# Mutations in a minibinder against a DUF3848 protein

The target is a DUF3848 domain-containing protein from Clostridia.

Target sequence: MQNEQELRDLLYEKMCNEQENFIEKLKHSTPEEIISASYEKVMRDDILMLFESDFLDAKQIKELLRLEYPLSACYNEWLKNDYSYMDMLRDTVDDFSRELVKESEQAKKKKRNQPER

Starting binder sequence: SPISISEEEGGIVITYSAGKPFETEAYVERLAARLYDFVRELFDEQGDPDDVLDRITVARRVVDGRPVWALTFHFRSGKRRTLRVPAR

A model of the two together, with the target as the first chain:
């Protein structure tokens, strides 16, 4: 338990250092390189913000810590993401309707197990 | 590569062909504000008076049949550089 919070702090510090190095490199880059990388910088900031809250378990944190550049790795996975608003709506309706099915099936099991009178 | 660079009549264009598509102008304008803050700060640190970032403008375009958001960086010198990100 104590170890888990220490792992979270270590990962966050590693990612923050990674971002500081990224920004420092850009301070010595051409205008075109800075503009090209500015999208990545902003998305990396958003990814860092996620790690200000406790949303991953210890196993996930350990795997990210094993990466040399965990922030860059997360960004590259994000860059592959073409998830849209319509995809989010679709997932929401799918998840909700699946919960309704589970509730209905549980209610049927409960009625079947009750003595009919 | 998901990033390409081209030269067009309005200056250098940097195109992201992958990544999360932006569906609303409000989100893209917030992105533009964040890009402005970062890019303006770095150019100020370099101290080149010709590379002072004045503003970023946002427009929706269709390029090669695909919608994009064009974020144009306007410099005091009159130079322009455009960042294109996916739209939906």
């Amino acid at each position: 338990m104590q170890n888990e919070q220490e792992l979270r702090d270590l990962l966050y510090e590693k990612m923050c250092n990674e971002q500081e190095n990224f920004i420092e490199k850009l301070k010595h880059s051409t205008p075109e390189e800075i503009i090209s990388a500015s999208y990545e910088k902003v998305m990396r900031d958003d990814i860092l913000m996620l790690f200000e809250s406790d949303f991953l378990d210890a196993k996930q944190i350990k795997e990210l810590l094993r990466l040399e550049y965990p922030l860059s790795a997360c960004y590259n996975e994000w860059l592959k993401n073409d998830y849209s608003y319509m995809d989010m709506l679709r997932d929401t309706v799918d998840d909700f309707s699946r919960e309704l099915v589970k509730e209905s099936e549980q209610a049927k099991k409960k009625k079947r197990n009750q003595p009919e009178r | 590569s998901p990033i390409s660079i081209s030269e067009e009549e309005g200056g250098i264009v940097i195109t992201y062909s992958a990544g999360k598509p932006f569906e609303t102008e409000a989100y893209v304008e917030r992105l533009a504000a964040r890009l402005y803050d970062f890019v303006r700060e770095l150019f100020d640190e370099q101290g080149d008076p010709d590379d002072v970032l004045d503003r970023i403008t946002v427009a929706r375009r269709v390029v090669d049949g695909r919608p994009v958001w064009a974020l144009t960086f306007h410099f005091r010198s009159g130079k322009r550089r455009t960042l294109r990100v996916p739209a939906r």

Every structure and every effect described here comes from computational prediction rather than measurement.

## Candidate 1: L35W

L35, in the binder's first helix, rests against target S38 and V42. Tryptophan here is expected to reduce affinity, so the starting design remains the current lead. The new ring keeps target S38 but trades V42 for Y39, and binder Y16 loses its hydrogen bond to the backbone of target S36. The extra bulk probably disturbs the surrounding fit.

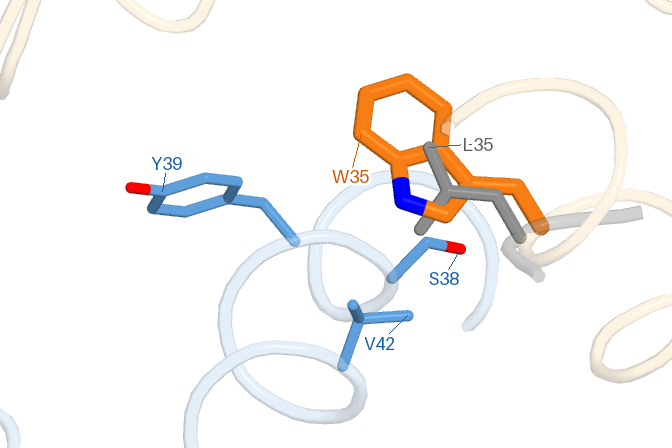
Binder mutation L35W, with the old side chain in gray, the new one in orange, and target S38, Y39 and V42 in blue. Only one of the repeated predictions is pictured each time, with dashes for its possible hydrogen bonds; the text counts only contacts that most of the models share.

## Candidate 2: F73L

F73, on the binder's fourth strand, lies against target I35. The change to leucine is expected to reduce affinity and is set aside. Leucine only grazes target I35, and binder I14 loses that contact too, suggesting that the larger ring helps hold a hydrophobic cluster together.

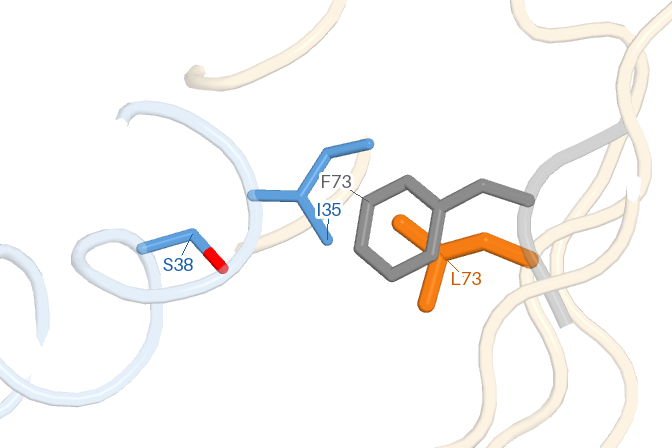
Binder mutation F73L beside target I35 and S38.

## Candidate 3: A18L

Binder loop residue A18 only just reaches target L79. Predicted affinity is about the same with leucine, and alanine stays. The longer side chain makes fuller contact with target L79, but this seems to add little.

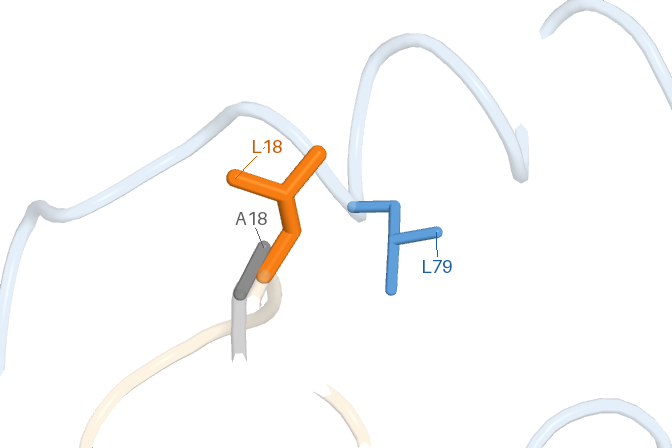
Binder mutation A18L beside target L79.

## Candidate 4: E23F

E23 sits in a binder loop against target S84. Phenylalanine is expected to reduce affinity, leaving the current lead in place. The ring meets target Y39 instead, while binder F22 loses its contact with that tyrosine and binder R88 loses a hydrogen bond to the backbone of target D82. The adjacent phenylalanines may be competing for one surface.

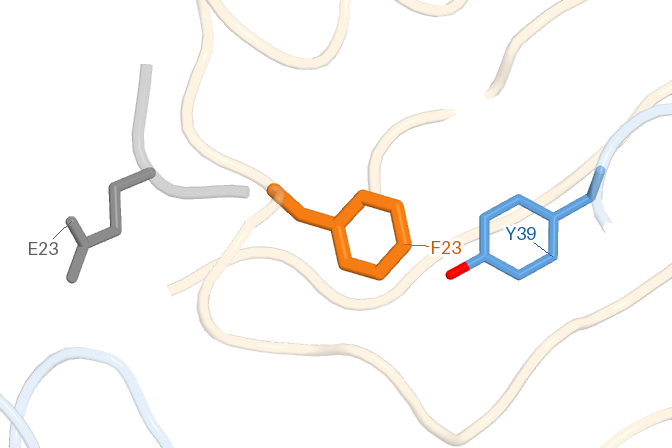
Binder mutation E23F near target Y39, with the old binder laid onto the new pose.

## Candidate 5: K20P

Binder K20, in the same loop, touches target W78 and shares a backbone-to-backbone hydrogen bond with target N81. Proline is expected to enhance affinity, and this candidate becomes the current lead.

The binder settles into a different position, with P20 against target Y85. Binder F22, L35 and L42 gain contacts with target M88, Y39 and K27, respectively, although binder I12 and I14 lose contacts. Proline restricts backbone rotation and may favor a loop shape that suits the target.

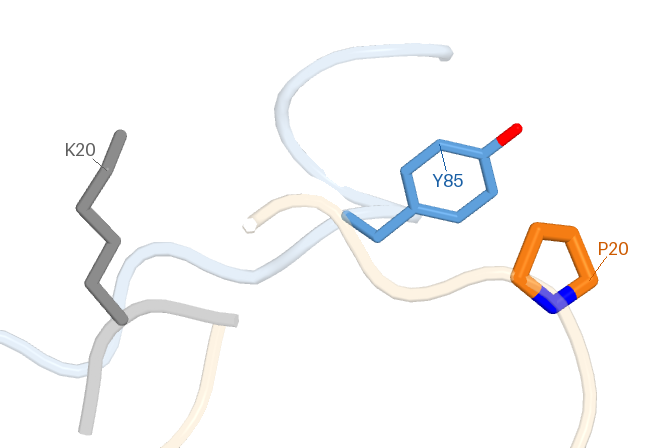
Binder mutation K20P near target Y85, with the old binder laid onto the new pose.

## Candidate 6: P21V, F73L and R88G

In the current lead, loop residue P21 brushes target Y85, and strand residue F73 contacts target I35. R88, at the binder's C terminus, leans on target W78 and hydrogen-bonds to the backbones of target W78 and N81. Together, the mutations are expected to reduce affinity greatly, and none is kept.

The binder moves, leaving V21 in light contact with target Y83, S84 and M88. Binder L73 still meets target I35, but G88 has no lasting partner. Losing the arginine's hydrogen bonds and the proline's rigidity could both matter, though the individual effects cannot be separated.

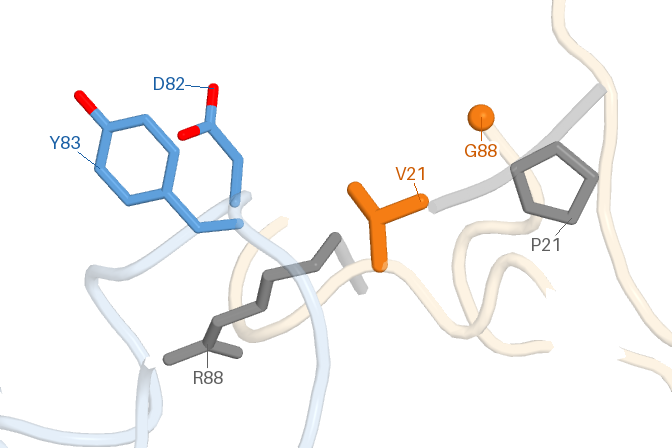
Binder mutations R88G and P21V near target D82 and Y83, with the old binder laid onto the new pose.

## Candidate 7: V39W

V39, in the binder's first helix, fits against target I34 and I35. A large reduction in affinity is expected with tryptophan, so valine stays. The ring retains both contacts and adds target P31, but binder L35, F38 and L42 lose contact with target Y39, S38 and L26, respectively. An oversized side chain probably keeps the rest of the helix from seating closely.

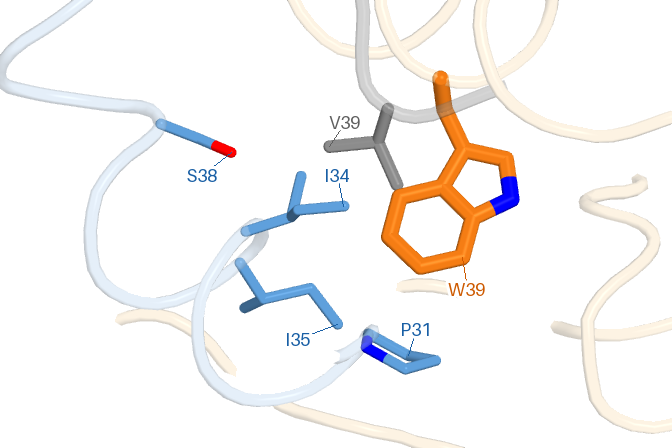
Binder mutation V39W among target P31, I34, I35 and S38.

## Candidate 8: P21V, F22L and V85R

Binder loop residue P21 skims target Y85, while its neighbor F22 contacts target Y85 and M88. V85, on the binder's fifth strand, touches target Y39. This combination is expected to reduce affinity and is not carried forward.

In the rearranged complex, binder R85 lies against target Y39 and hydrogen-bonds to it. However, binder V21 only grazes target Y83 and S84, and L22 makes no consistent contact. A poorer loop fit may outweigh the new bond, but no single mutation can be blamed.

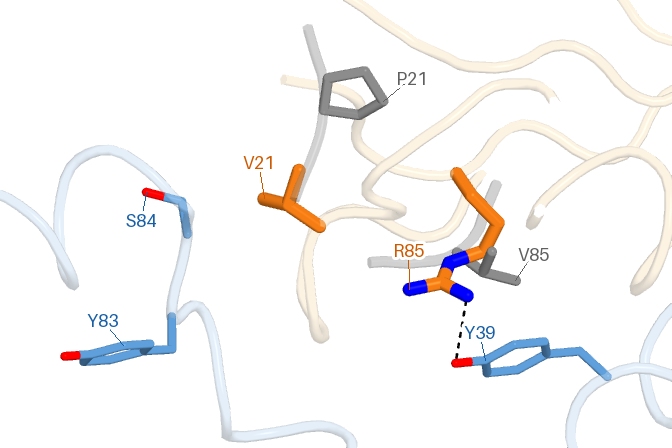
Binder mutations V85R and P21V with target Y39, Y83 and S84.

## Candidate 9: F43L

F43, in the binder's first helix, contacts target P31, I34 and I35. Replacing it with leucine is expected to enhance affinity, so F43L joins K20P in the current lead.

Leucine makes a more limited contact, with target P31, and the binder repositions. Binder P2, I12 and I14 regain target L79, E32 and I35, respectively, while the losses include a salt bridge between binder E45 and target K27. The smaller side chain may let the binder's strands sit better against the target helix.

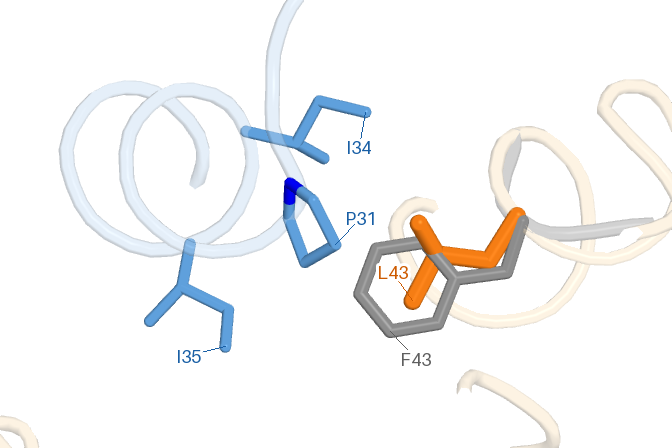
Binder mutation F43L beside target P31, I34 and I35.

## Candidate 10: E23Q

Binder loop residue E23 now touches target S84 and M86 and forms a salt bridge with target R90, but also lies near the negative charge of target D87. Glutamine is expected to leave affinity essentially unchanged and is not adopted. It contacts target Y85 instead. Removing the charge eliminates both an attraction and a repulsion, which may roughly cancel.

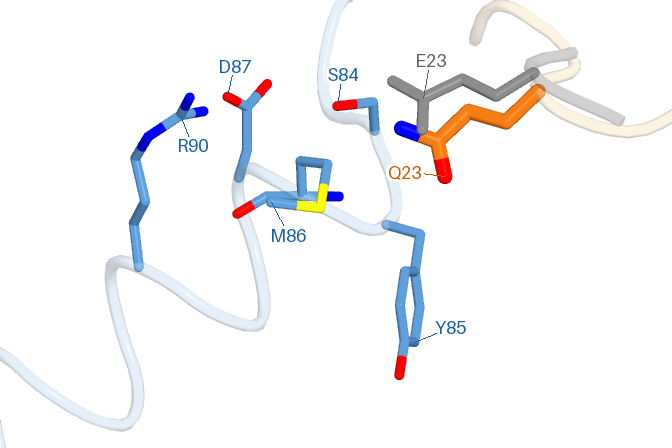
Binder mutation E23Q with target S84, Y85, M86, D87 and R90.

## Candidate 11: I3V

I3, on the binder's first strand, makes only glancing contact with target S36. Little change in affinity is expected from valine, and the current lead stands. The contact remains marginal, so the missing methyl group probably contributes little.

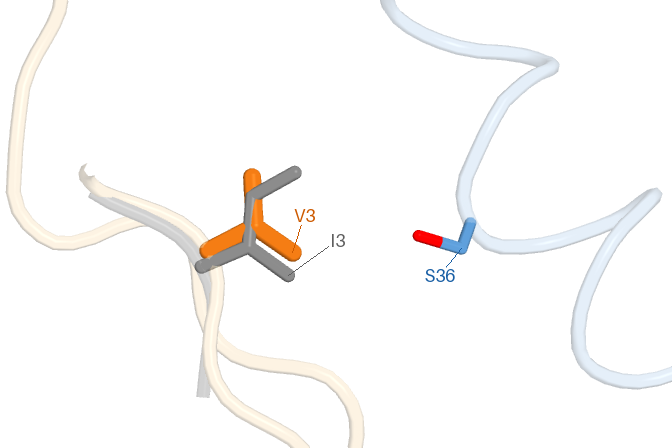
Binder mutation I3V near target S36.

## Candidate 12: L35M

In the current lead, helix residue L35 touches target S38 and V42. With methionine, expected affinity holds about level, so leucine is retained. Methionine exchanges target V42 for Y39, as tryptophan does, while binder L31 picks up target V42. A flexible chain may be easier to accommodate here than a broad, rigid ring.

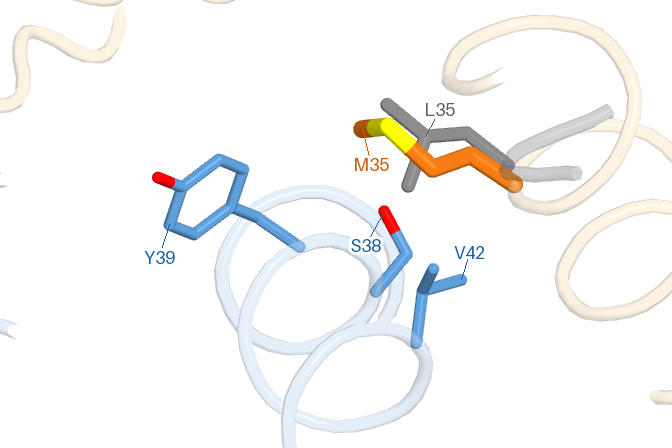
Binder mutation L35M beside target S38, Y39 and V42.

## Candidate 13: L31F

L31, also in the binder's first helix, rests on target Y39. Phenylalanine is expected neither to enhance nor to reduce affinity appreciably, and is not kept. It reaches target V42 and M43 as well as Y39, but binder F22 loses its contact with that tyrosine, possibly offsetting the gain.

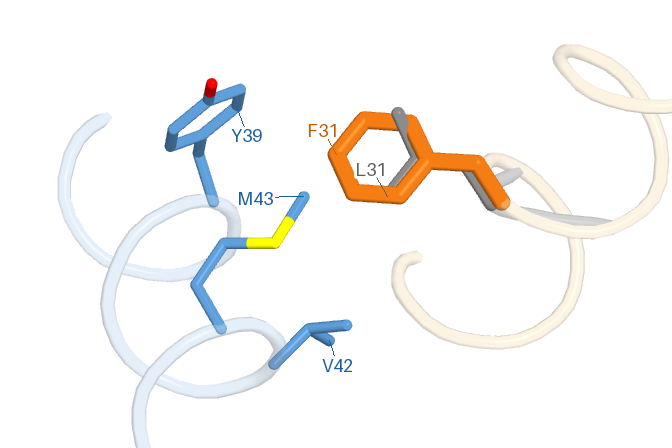
Binder mutation L31F beside target Y39, V42 and M43.

## Candidate 14: P2E, Y16L and Y27E

P2, in the binder's N-terminal loop, touches target L79. Y16, on its second strand, contacts target Y39 and hydrogen-bonds to the backbone of target S36, while Y27, in its first helix, meets target Y85. The three mutations together are expected to enhance affinity, and all enter the current lead.

Binder E2 keeps target L79, and L16 keeps target Y39 but gives up the hydrogen bond. Binder E27 only brushes target Y85 and M86. Elsewhere, binder I14 gains target E32, and binder V85 loses target Y39. These contacts do not readily explain the improvement, which belongs to the set as a whole.

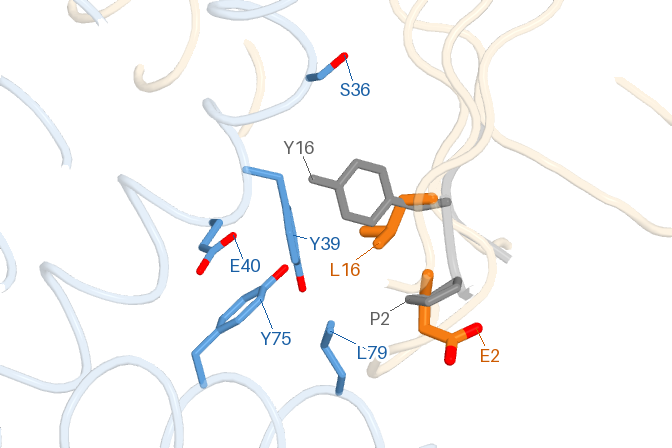
Binder mutations Y16L and P2E with target S36, Y39, E40, Y75 and L79.

## Candidate 15: F38D

F38, in the binder's first helix, nestles among target I23, L26, S38 and K41. Aspartate is expected to give about the same affinity, and phenylalanine stays. Of those partners, binder D38 keeps only target K41, forming a salt bridge with it while approaching the like charge of target D45. The bridge may compensate for lost hydrophobic contact, though it does not fully explain such tolerance.

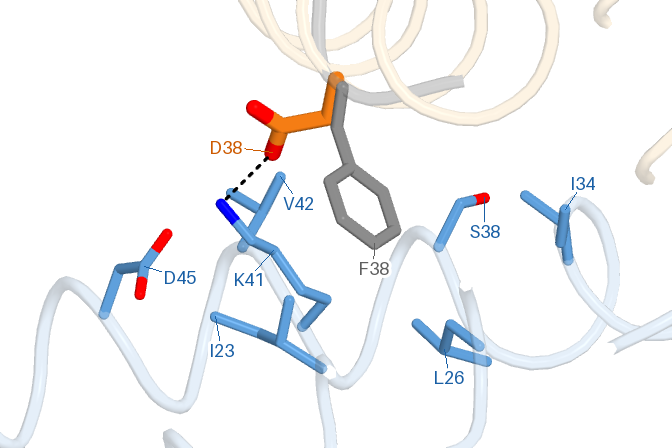
Binder mutation F38D among target I23, L26, S38, K41 and D45.

## Candidate 16: D51Y

Binder loop residue D51 lies against target P31. Tyrosine makes no clear difference to predicted affinity and is left out. It touches the same proline, while binder L43 loses target I34, so the larger side chain appears to offer no net benefit.

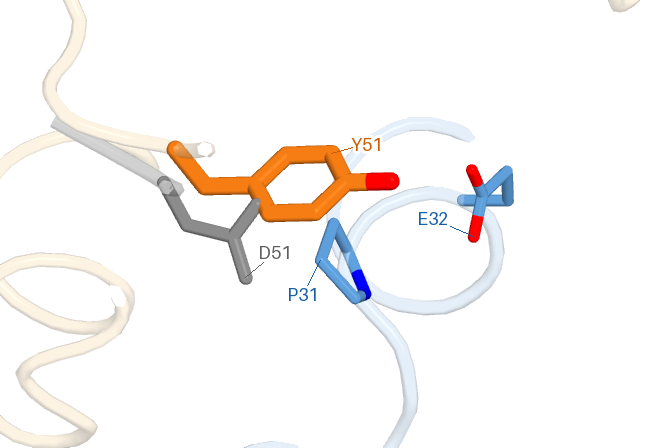
Binder mutation D51Y near target P31 and E32.

## The design with P2E, Y16L, K20P, Y27E and F43L

Candidate 14 is the best design overall. Its accumulated mutations are expected to enhance affinity greatly over the starting design, and its interface is predicted with confidence.

Final binder sequence: SEISISEEEGGIVITLSAGPPFETEAEVERLAARLYDFVRELLDEQGDPDDVLDRITVARRVVDGRPVWALTFHFRSGKRRTLRVPAR

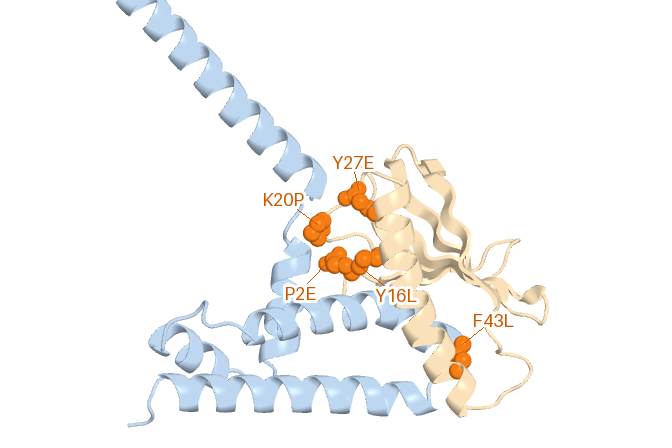
The whole final complex, with the target in pale blue, the binder in pale orange, and side chains that differ from the start as orange spheres.

## What the predictions favor against this target

The predictions favor a hydrophobic binder face over target P31, I34, I35, Y39 and V42. The binder's first helix supplies L31, L35, V39, L42 and L43, and its strands add I14, L16, F73 and F75. The preferred size depends on the binder position: leucine or methionine at 35, compact valine at 39, leucine over phenylalanine at 43, and phenylalanine over leucine at 73. Positions 31, 38 and 51 tolerate the replacements tried.

Beside this face, the favored binder loop carries P20, P21 and F22, with the prolines against target W78, N81, D82 and S84. Proline at 20 is supported by a single mutation, whereas the evidence for P21, F22 and terminal R88 comes only from combinations, as does that for E2, L16 and E27. In the final model, binder arginines pair with acidic groups: R34 with target D46, R81 with target E32, and R88 with target D82 and D87.

The predictions disfavor tryptophan at binder positions 35 and 39 and phenylalanine at 23. Each finds a new contact while its neighbors lose theirs, so a larger side chain is best judged by its effect on the whole interface.